The target was a cytoplasmic protein from Zoopagomycota, possibly a single domain of it: MSKTTAANRGTLTVRLIKSFEYRTFKNIVLRDVDFAHTTAGELKARIQTEIHTASGMKPFRTVPYDTLKIYTKAHGAKMANQTNNLIINLDNNEWILSNDHDMLDYHGIGHETEISYYNREAFEQFKHNPEVKW

The starting binder was a nanobody, numbered sequentially along its chain: QVQLVESGGGLVQPGGSLRLSCAASRSDDDIYYIGWYRQAPGKERESVASHFPFIGPSYADSVKGRFTISRDNAKNTVYLQMNSLKPEDTAVYYCTTLFLRPSSRSWGQGTQVTVSS

The two are predicted to dock like this:
Amino acid sequence: MSKTTAANRGTLTVRLIKSFEYRTFKNIVLRDVDFAHTTAGELKARIQTEIHTASGMKPFRTVPYDTLKIYTKAHGAKMANQTNNLIINLDNNEWILSNDHDMLDYHGIGHETEISYYNREAFEQFKHNPEVKW
Amino acid sequence: QVQLVESGGGLVQPGGSLRLSCAASRSDDDIYYIGWYRQAPGKERESVASHFPFIGPSYADSVKGRFTISRDNAKNTVYLQMNSLKPEDTAVYYCTTLFLRPSSRSWGQGTQVTVSS
Repeated sequence: MSKTTAANRGTLTVRLIKSFEYRTFKNIVLRDVDFAHTTAGELKARIQTEIHTASGMKPFRTVPYDTLKIYTKAHGAKMANQTNNLIINLDNNEWILSNDHDMLDYHGIGHETEISYYNREAFEQFKHNPEVKW
Repeated sequence: QVQLVESGGGLVQPGGSLRLSCAASRSDDDIYYIGWYRQAPGKERESVASHFPFIGPSYADSVKGRFTISRDNAKNTVYLQMNSLKPEDTAVYYCTTLFLRPSSRSWGQGTQVTVSS
């Protein structure tokens, strides 16, 4: 019988992205997430509830969030000059949580995983024009 | 402590319809999610239909277009309308809620749905 311990429950960091061109985002930390028994849709619901109920979240309540994408599967503390990937993984489309009914651990999400929450249309516009200035 | 009571299950022929109900014993401001799971014999419990605050309904691919989730706020009741039922929909259907503070989940006792000739 395999042991099921605190490794199945843990902490996620969610990067709430308001703007790609201005790199406006905020991290929120969700504790006590049950990765084997929480779906991607249930995670979205928890995040939306945090956005609408927690203090200091007002600027993020108007963003039409629709997409979760893994940023990194393990915390990798990097030097400050890692700015070219600071808020979202630009490539790995397979890291998008495309099925709201999949359990988080099916996607390899676990303790200290970092996930971006963003608007897909805004991201696609940014990818086509990544140097948007004025 | 919230108690969830499911009803509306039964035996139905393929192509038929059933309407499941899930009544919560009381309203709670910390409930942020109500949804339906199901568990078929020999299989793991799976998410089927969800009613998300601020987002709206979502459905598993296997039931999309056939099932509809709805809510009666006055009665603290969530419904699952199941149309065009297939034998593979046979399962125990469970209502569940998620609470934010502290983070936790509650389950109903389940209601059996059997789709058979």

All structures here were computed, and each change's effect was inferred from the predicted interface rather than measured.

With Leu100→Tyr in CDR3, the binder was predicted to match the working design, at this point the starting sequence. Leucine had rested against the target's Arg46. The longer, hydroxyl-bearing tyrosine instead reached Thr49 and Glu50 and hydrogen-bonded to Glu50 and Thr53. The exchange brought no apparent gain, so leucine stayed.

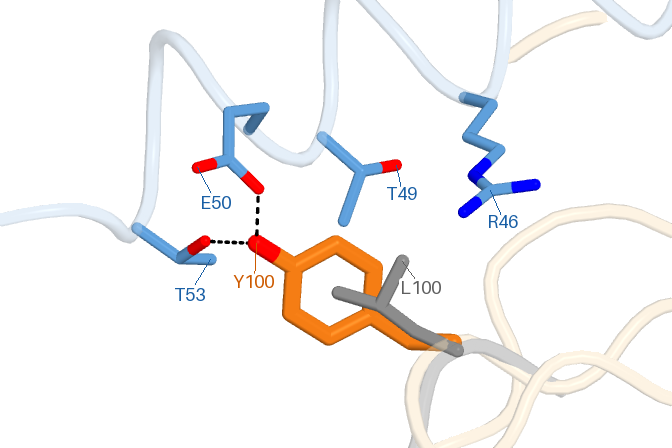
Leu100→Tyr is shown with the old side chain in gray, the new in orange, and target Arg46, Thr49, Glu50 and Thr53 in blue. In every panel, a dashed line is a polar contact in that particular model; the discussion ignores those that don't recur across predictions.

Our model estimated that Tyr33→Phe, in CDR1, left binding about the same. Both rings lay against the target's Glu42, suggesting that the hydroxyl contributed little. We kept tyrosine.

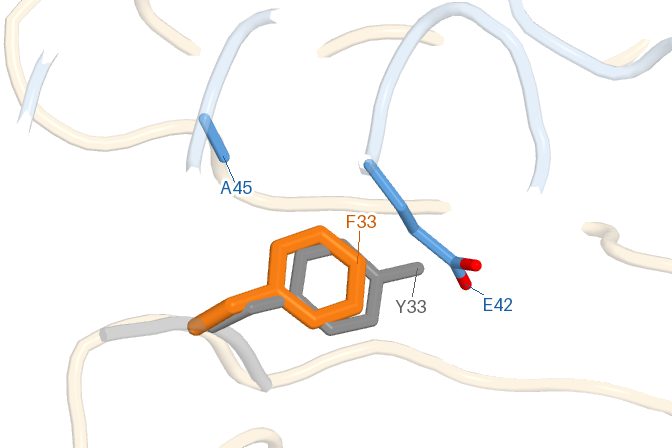
Tyr33→Phe is shown near target Glu42 and Ala45.

Predicted binding strength for the CDR3 variant Arg105→Lys was lower than for the working design. Lysine preserved arginine's salt bridge with target Glu42 and its hydrogen bond to the His37 backbone. Elsewhere, binder Tyr32 lost touch with target Ala45 and Arg46, while binder Leu100 gained Thr49. Arginine's broader guanidinium group may have held the arrangement better, and it stayed.

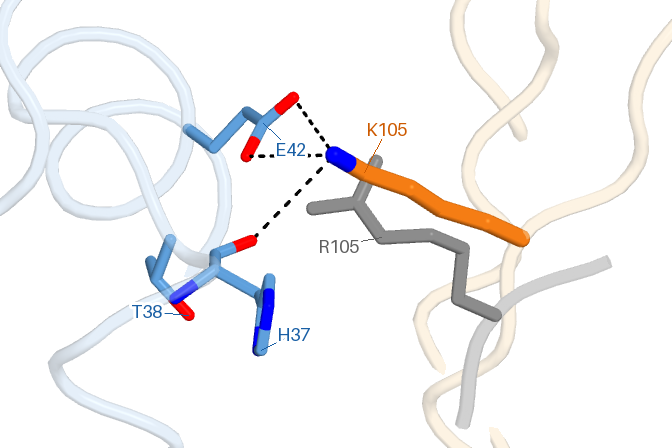
Arg105→Lys is shown with target His37, Thr38 and Glu42.

With Phe54→Ile in CDR2, the binder performed about as well as the working design in the prediction. Isoleucine took over the ring's contacts with Gln48 and His52 on the target's helix, so a smaller hydrophobic group seemed sufficient in this setting. Phenylalanine remained.

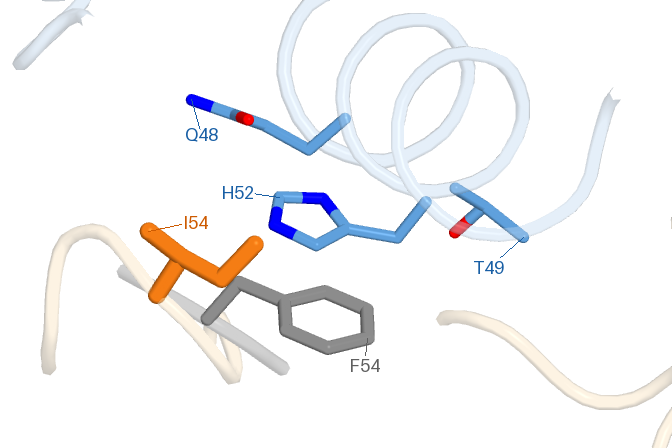
Phe54→Ile is shown against target Gln48, Thr49 and His52.

The model estimated that Ser103→Leu, in CDR3, made little difference to binding. Serine had only grazed target Asp32 and Arg46, whereas leucine packed against Val33 and Arg46. Binder Ile31, Phe52 and Leu100 also gained contacts, but Tyr32 lost its hold on the helix. These shifts may have cancelled out, and we kept serine.

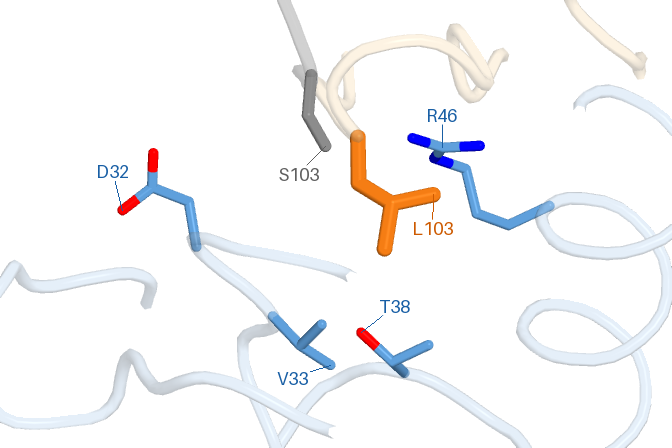
Ser103→Leu is shown among target Asp32, Val33, Thr38 and Arg46.

Binding for the CDR1 variant Tyr32→Leu was computed to be level with the working design. Leucine retained tyrosine's contacts with target Ala45 and Arg46 but not Thr49, which binder Phe54 picked up. Binder Phe52 gained Glu42, and Ser58 lost a hydrogen bond to Asp100. The ring seemed dispensable, though the change was not adopted.

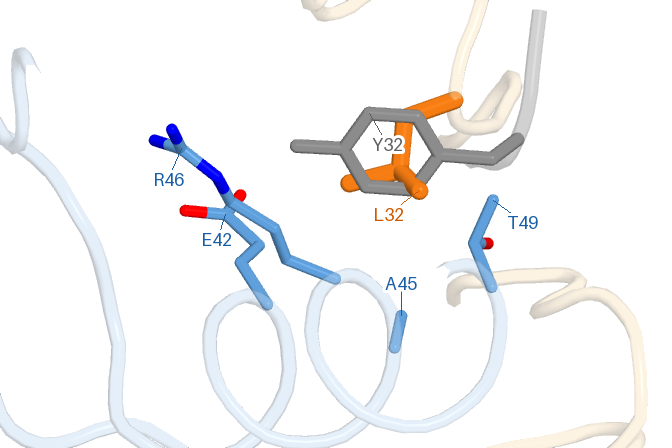
Tyr32→Leu is shown with target Glu42, Ala45, Arg46 and Thr49.

With Phe54→Asn, the binder was predicted to underperform the working design. The short, polar asparagine made no lasting contact where phenylalanine had covered target Gln48 and His52, and binder Tyr32 slipped off Arg46 and Thr49. Given the isoleucine result, this spot probably needed hydrophobic bulk. Phenylalanine stayed.

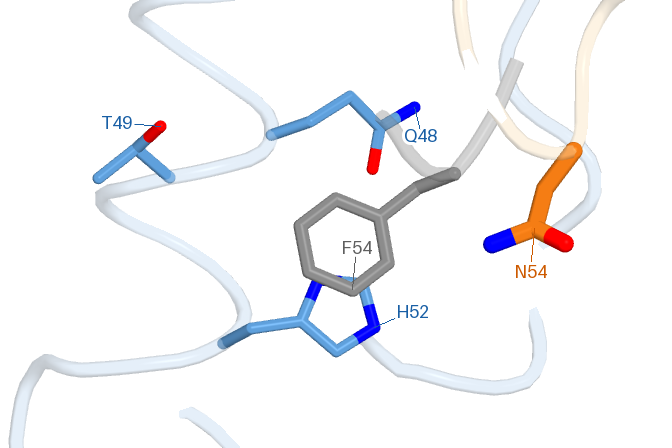
Phe54→Asn is shown near target Gln48, Thr49 and His52.

By the model's estimate, Pro53→Gln in CDR2 left binding roughly unchanged. Proline had just brushed target Thr49, and glutamine found no consistent partner. Binder Ile55 lost Gln48 and Ser58 lost Asp100, while Leu100 gained Thr49. The position looked peripheral in this design, and we retained proline.

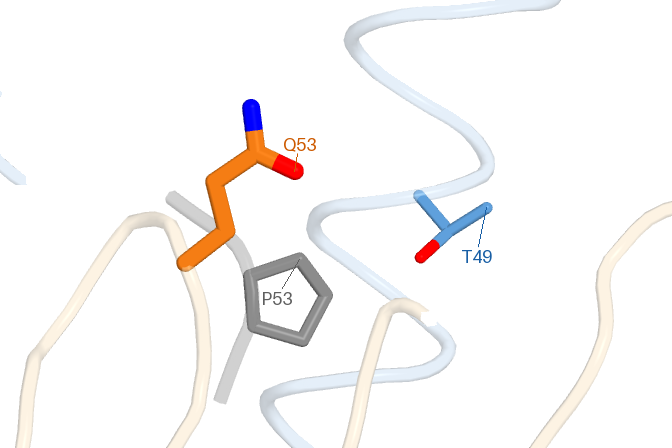
Pro53→Gln is shown beside target Thr49.

Expected binding for Tyr59→Gly, also in CDR2, was on a par with the working design. Tyrosine had hydrogen-bonded to target His101 through its backbone, whereas the more flexible glycine scarcely met that residue. Binder Ser58 again lost its bond to Asp100. Neither bond seemed essential, but tyrosine stayed.

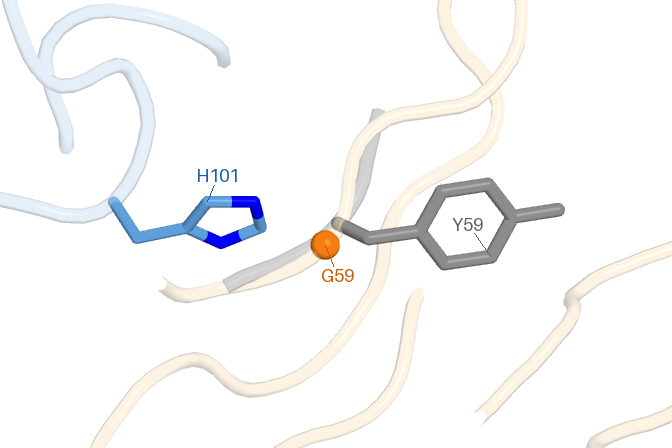
Tyr59→Gly is shown beside target His101.

With Arg105→Gln, the binder fell far below the working design in the prediction. The model could not place it reliably on the target, so there were no new contacts to read. Neutral glutamine could not replace arginine's salt bridge to target Glu42, a likely reason for the drop. We kept arginine.

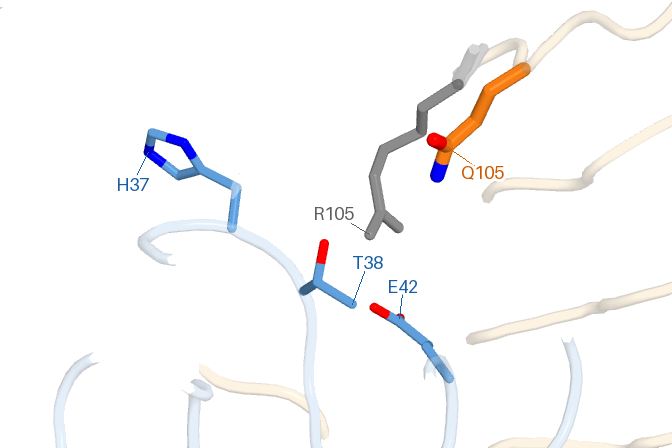
Arg105→Gln is laid onto the earlier design's pose, near target His37, Thr38 and Glu42.

The model estimated that Arg105→Val sharply diminished binding, and again no dependable arrangement emerged. Valine offered neither a charge for target Glu42 nor a side-chain donor for the His37 backbone. Together with the milder lysine result, this suggested that positive charge mattered most here, with arginine the best way of supplying it. Valine was set aside.

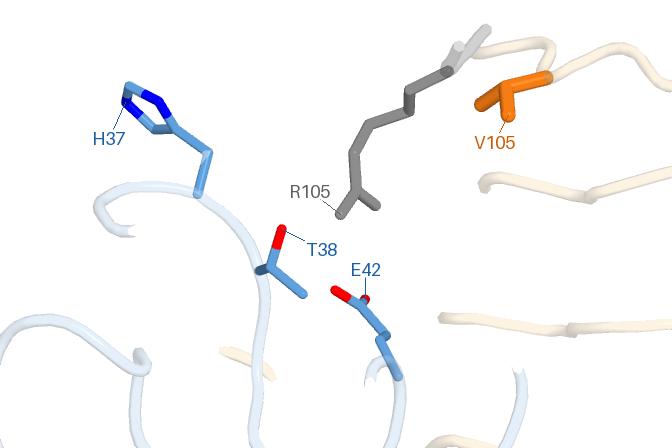
Arg105→Val is overlaid on the earlier design's pose, with target His37, Thr38 and Glu42.

Predicted binding strength for the CDR2 variant Ser50→Ala was higher than for the working design. Both residues made only glancing contact with target His101, so the contacts did not explain the gain. Alanine may simply have suited a sheltered spot better than a hydroxyl did. This variant became the working design.

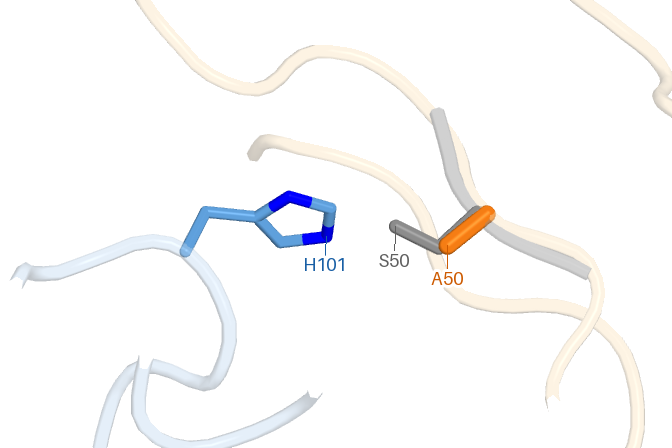
Ser50→Ala is shown near target His101.

With Ser58→Arg in CDR2, the binder was computed to trail the new working design. Serine had hydrogen-bonded to His101 in a target loop. Arginine made no stable contact, despite the nearby acidic Asp100, although binder Ile55 gained Ala45. The long side chain probably fitted poorly here, and serine stayed.

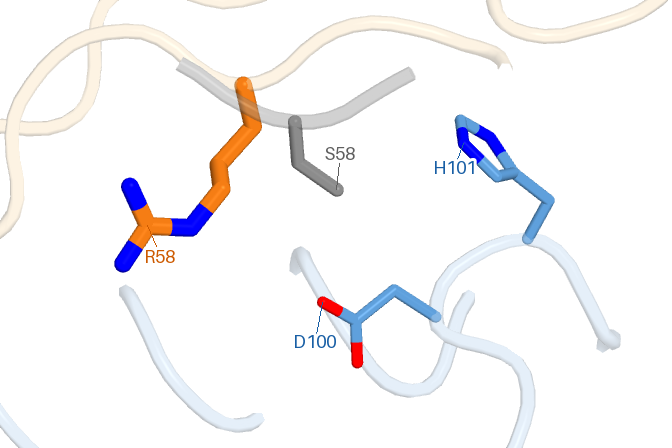
Ser58→Arg is shown with target Asp100 and His101.

Our model estimated that Ser103→Asn did not appreciably change binding. Where serine had hardly reached the target, asparagine hydrogen-bonded to the Asp32 backbone and leaned on Arg46. As with leucine, extra contact at this edge brought no evident benefit, so we kept serine.

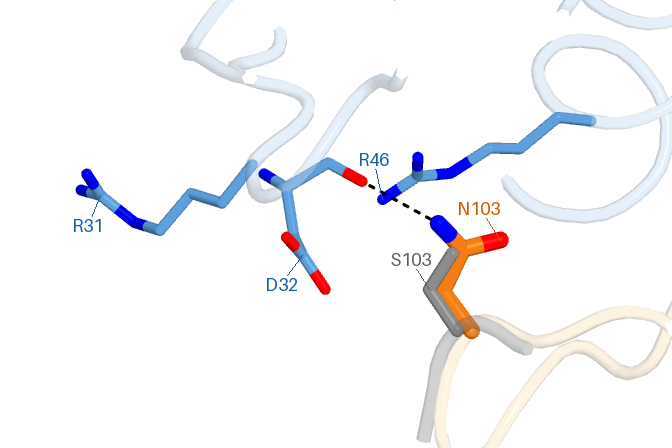
Ser103→Asn is shown among target Arg31, Asp32 and Arg46.

Binding for the Tyr33→Val variant was predicted to be stronger than for the working design. In the Ala50 background, tyrosine had both packed against target Glu42 and hydrogen-bonded to it. Valine kept only the packing, while in CDR3 Leu100 gained target Ala45 and Arg101 gained Thr49. Since phenylalanine had earlier made no difference, the smaller size may have mattered, letting that loop settle against the helix. We carried Val33 forward alongside Ala50.

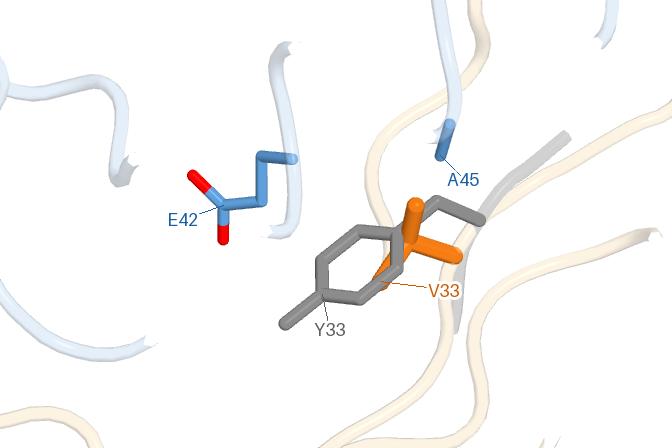
Tyr33→Val is shown against target Glu42 and Ala45.

With Arg105→Lys in this updated background, the binder was predicted to underperform the working design. Lysine kept the salt bridge to target Glu42 but this time lost the bond to the His37 backbone, and binder Ile31 came away from Thr49. Charge alone again seemed insufficient, and arginine remained.

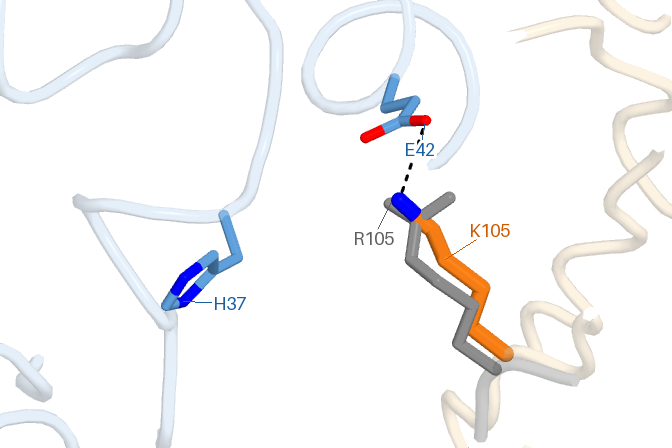
Arg105→Lys is shown with target His37 and Glu42.

The model estimated that Ser58→Leu greatly weakened binding. Leucine pressed against target Asp100 and His101 but could not supply serine's hydrogen bond. Binder Tyr32 regained the helix, while Ile31, Pro53 and the framework's Ser47 lost packing contacts. Together with the arginine result, this suggested that the polar loop favored a small hydrogen-bonding neighbor, so serine stayed.

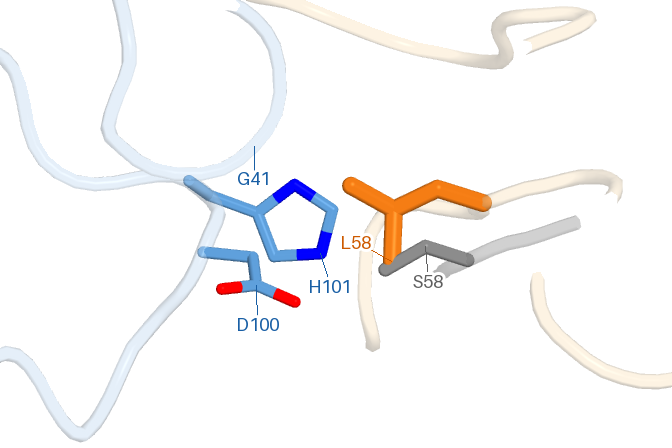
Ser58→Leu is shown with target Gly41, Asp100 and His101.

Predicted binding strength for Phe54→Ile, now alongside Val33 and Ala50, was far lower than for the working design. Phenylalanine had spanned target Gln48, Thr49 and His52, whereas isoleucine only skimmed Gln48 and His52. Its binder neighbors loosened too, Pro53 leaving Ala45 and Ile55 leaving Lys44 and Gln48. A change tolerated earlier had become costly, perhaps because the improved fit depended more on the ring. We kept phenylalanine.

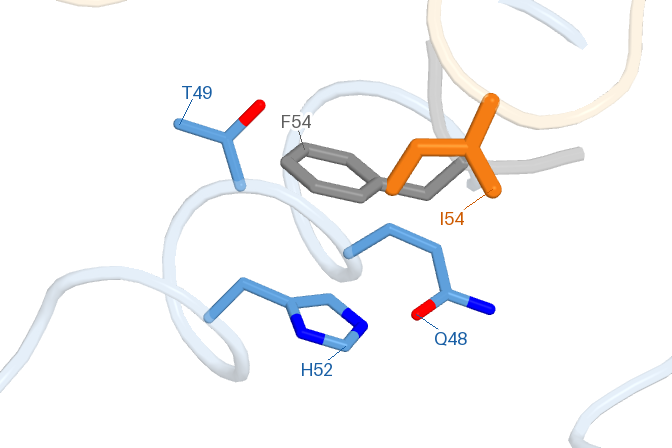
Phe54→Ile is shown near target Gln48, Thr49 and His52.

The best design overall carried Tyr33→Val/Ser50→Ala and was predicted to bind far better than the starting nanobody, with a confidently modelled interface: QVQLVESGGGLVQPGGSLRLSCAASRSDDDIYVIGWYRQAPGKERESVAAHFPFIGPSYADSVKGRFTISRDNAKNTVYLQMNSLKPEDTAVYYCTTLFLRPSSRSWGQGTQVTVSS

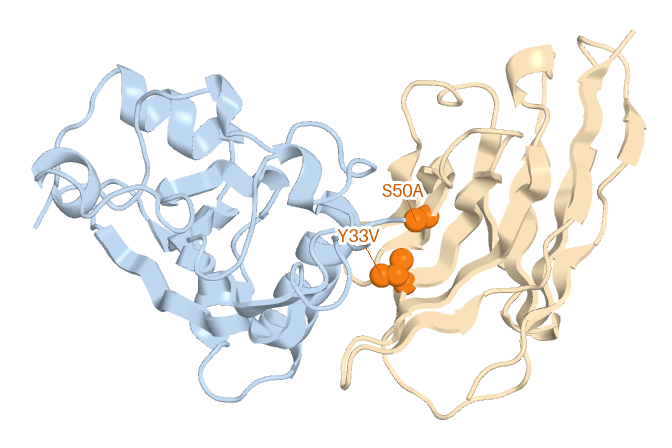
The final complex shows the target in pale blue, the binder in pale orange, and side chains that differ from the start as orange spheres.

So what did this target want from a binder? Above all, the predictions favored arginine at binder position 105, pairing with target Glu42 and the His37 backbone. The binder's framework Tyr37 also hydrogen-bonded to Glu42, and Leu98 packed against it, though neither was varied.

Along the target's helix, the predictions favored hydrophobic cover, with phenylalanine at binder position 54 over Gln48, Thr49 and His52, flanked by Phe52, Pro53 and Ile55. Compact residues did best at binder positions 33 and 50, valine and alanine respectively. At the target's His101 loop, they favored a small hydrogen-bonding serine at binder position 58, accompanied by contacts from Ser47, Tyr59 and Ala60.

The changes to avoid, by these predictions, were replacing Arg105, especially with a neutral residue, adding bulk at 58, and shrinking Phe54 or making it polar. Extra contacts at binder positions 100 and 103 earned nothing, and a change tolerated in one background could not be assumed harmless in the next.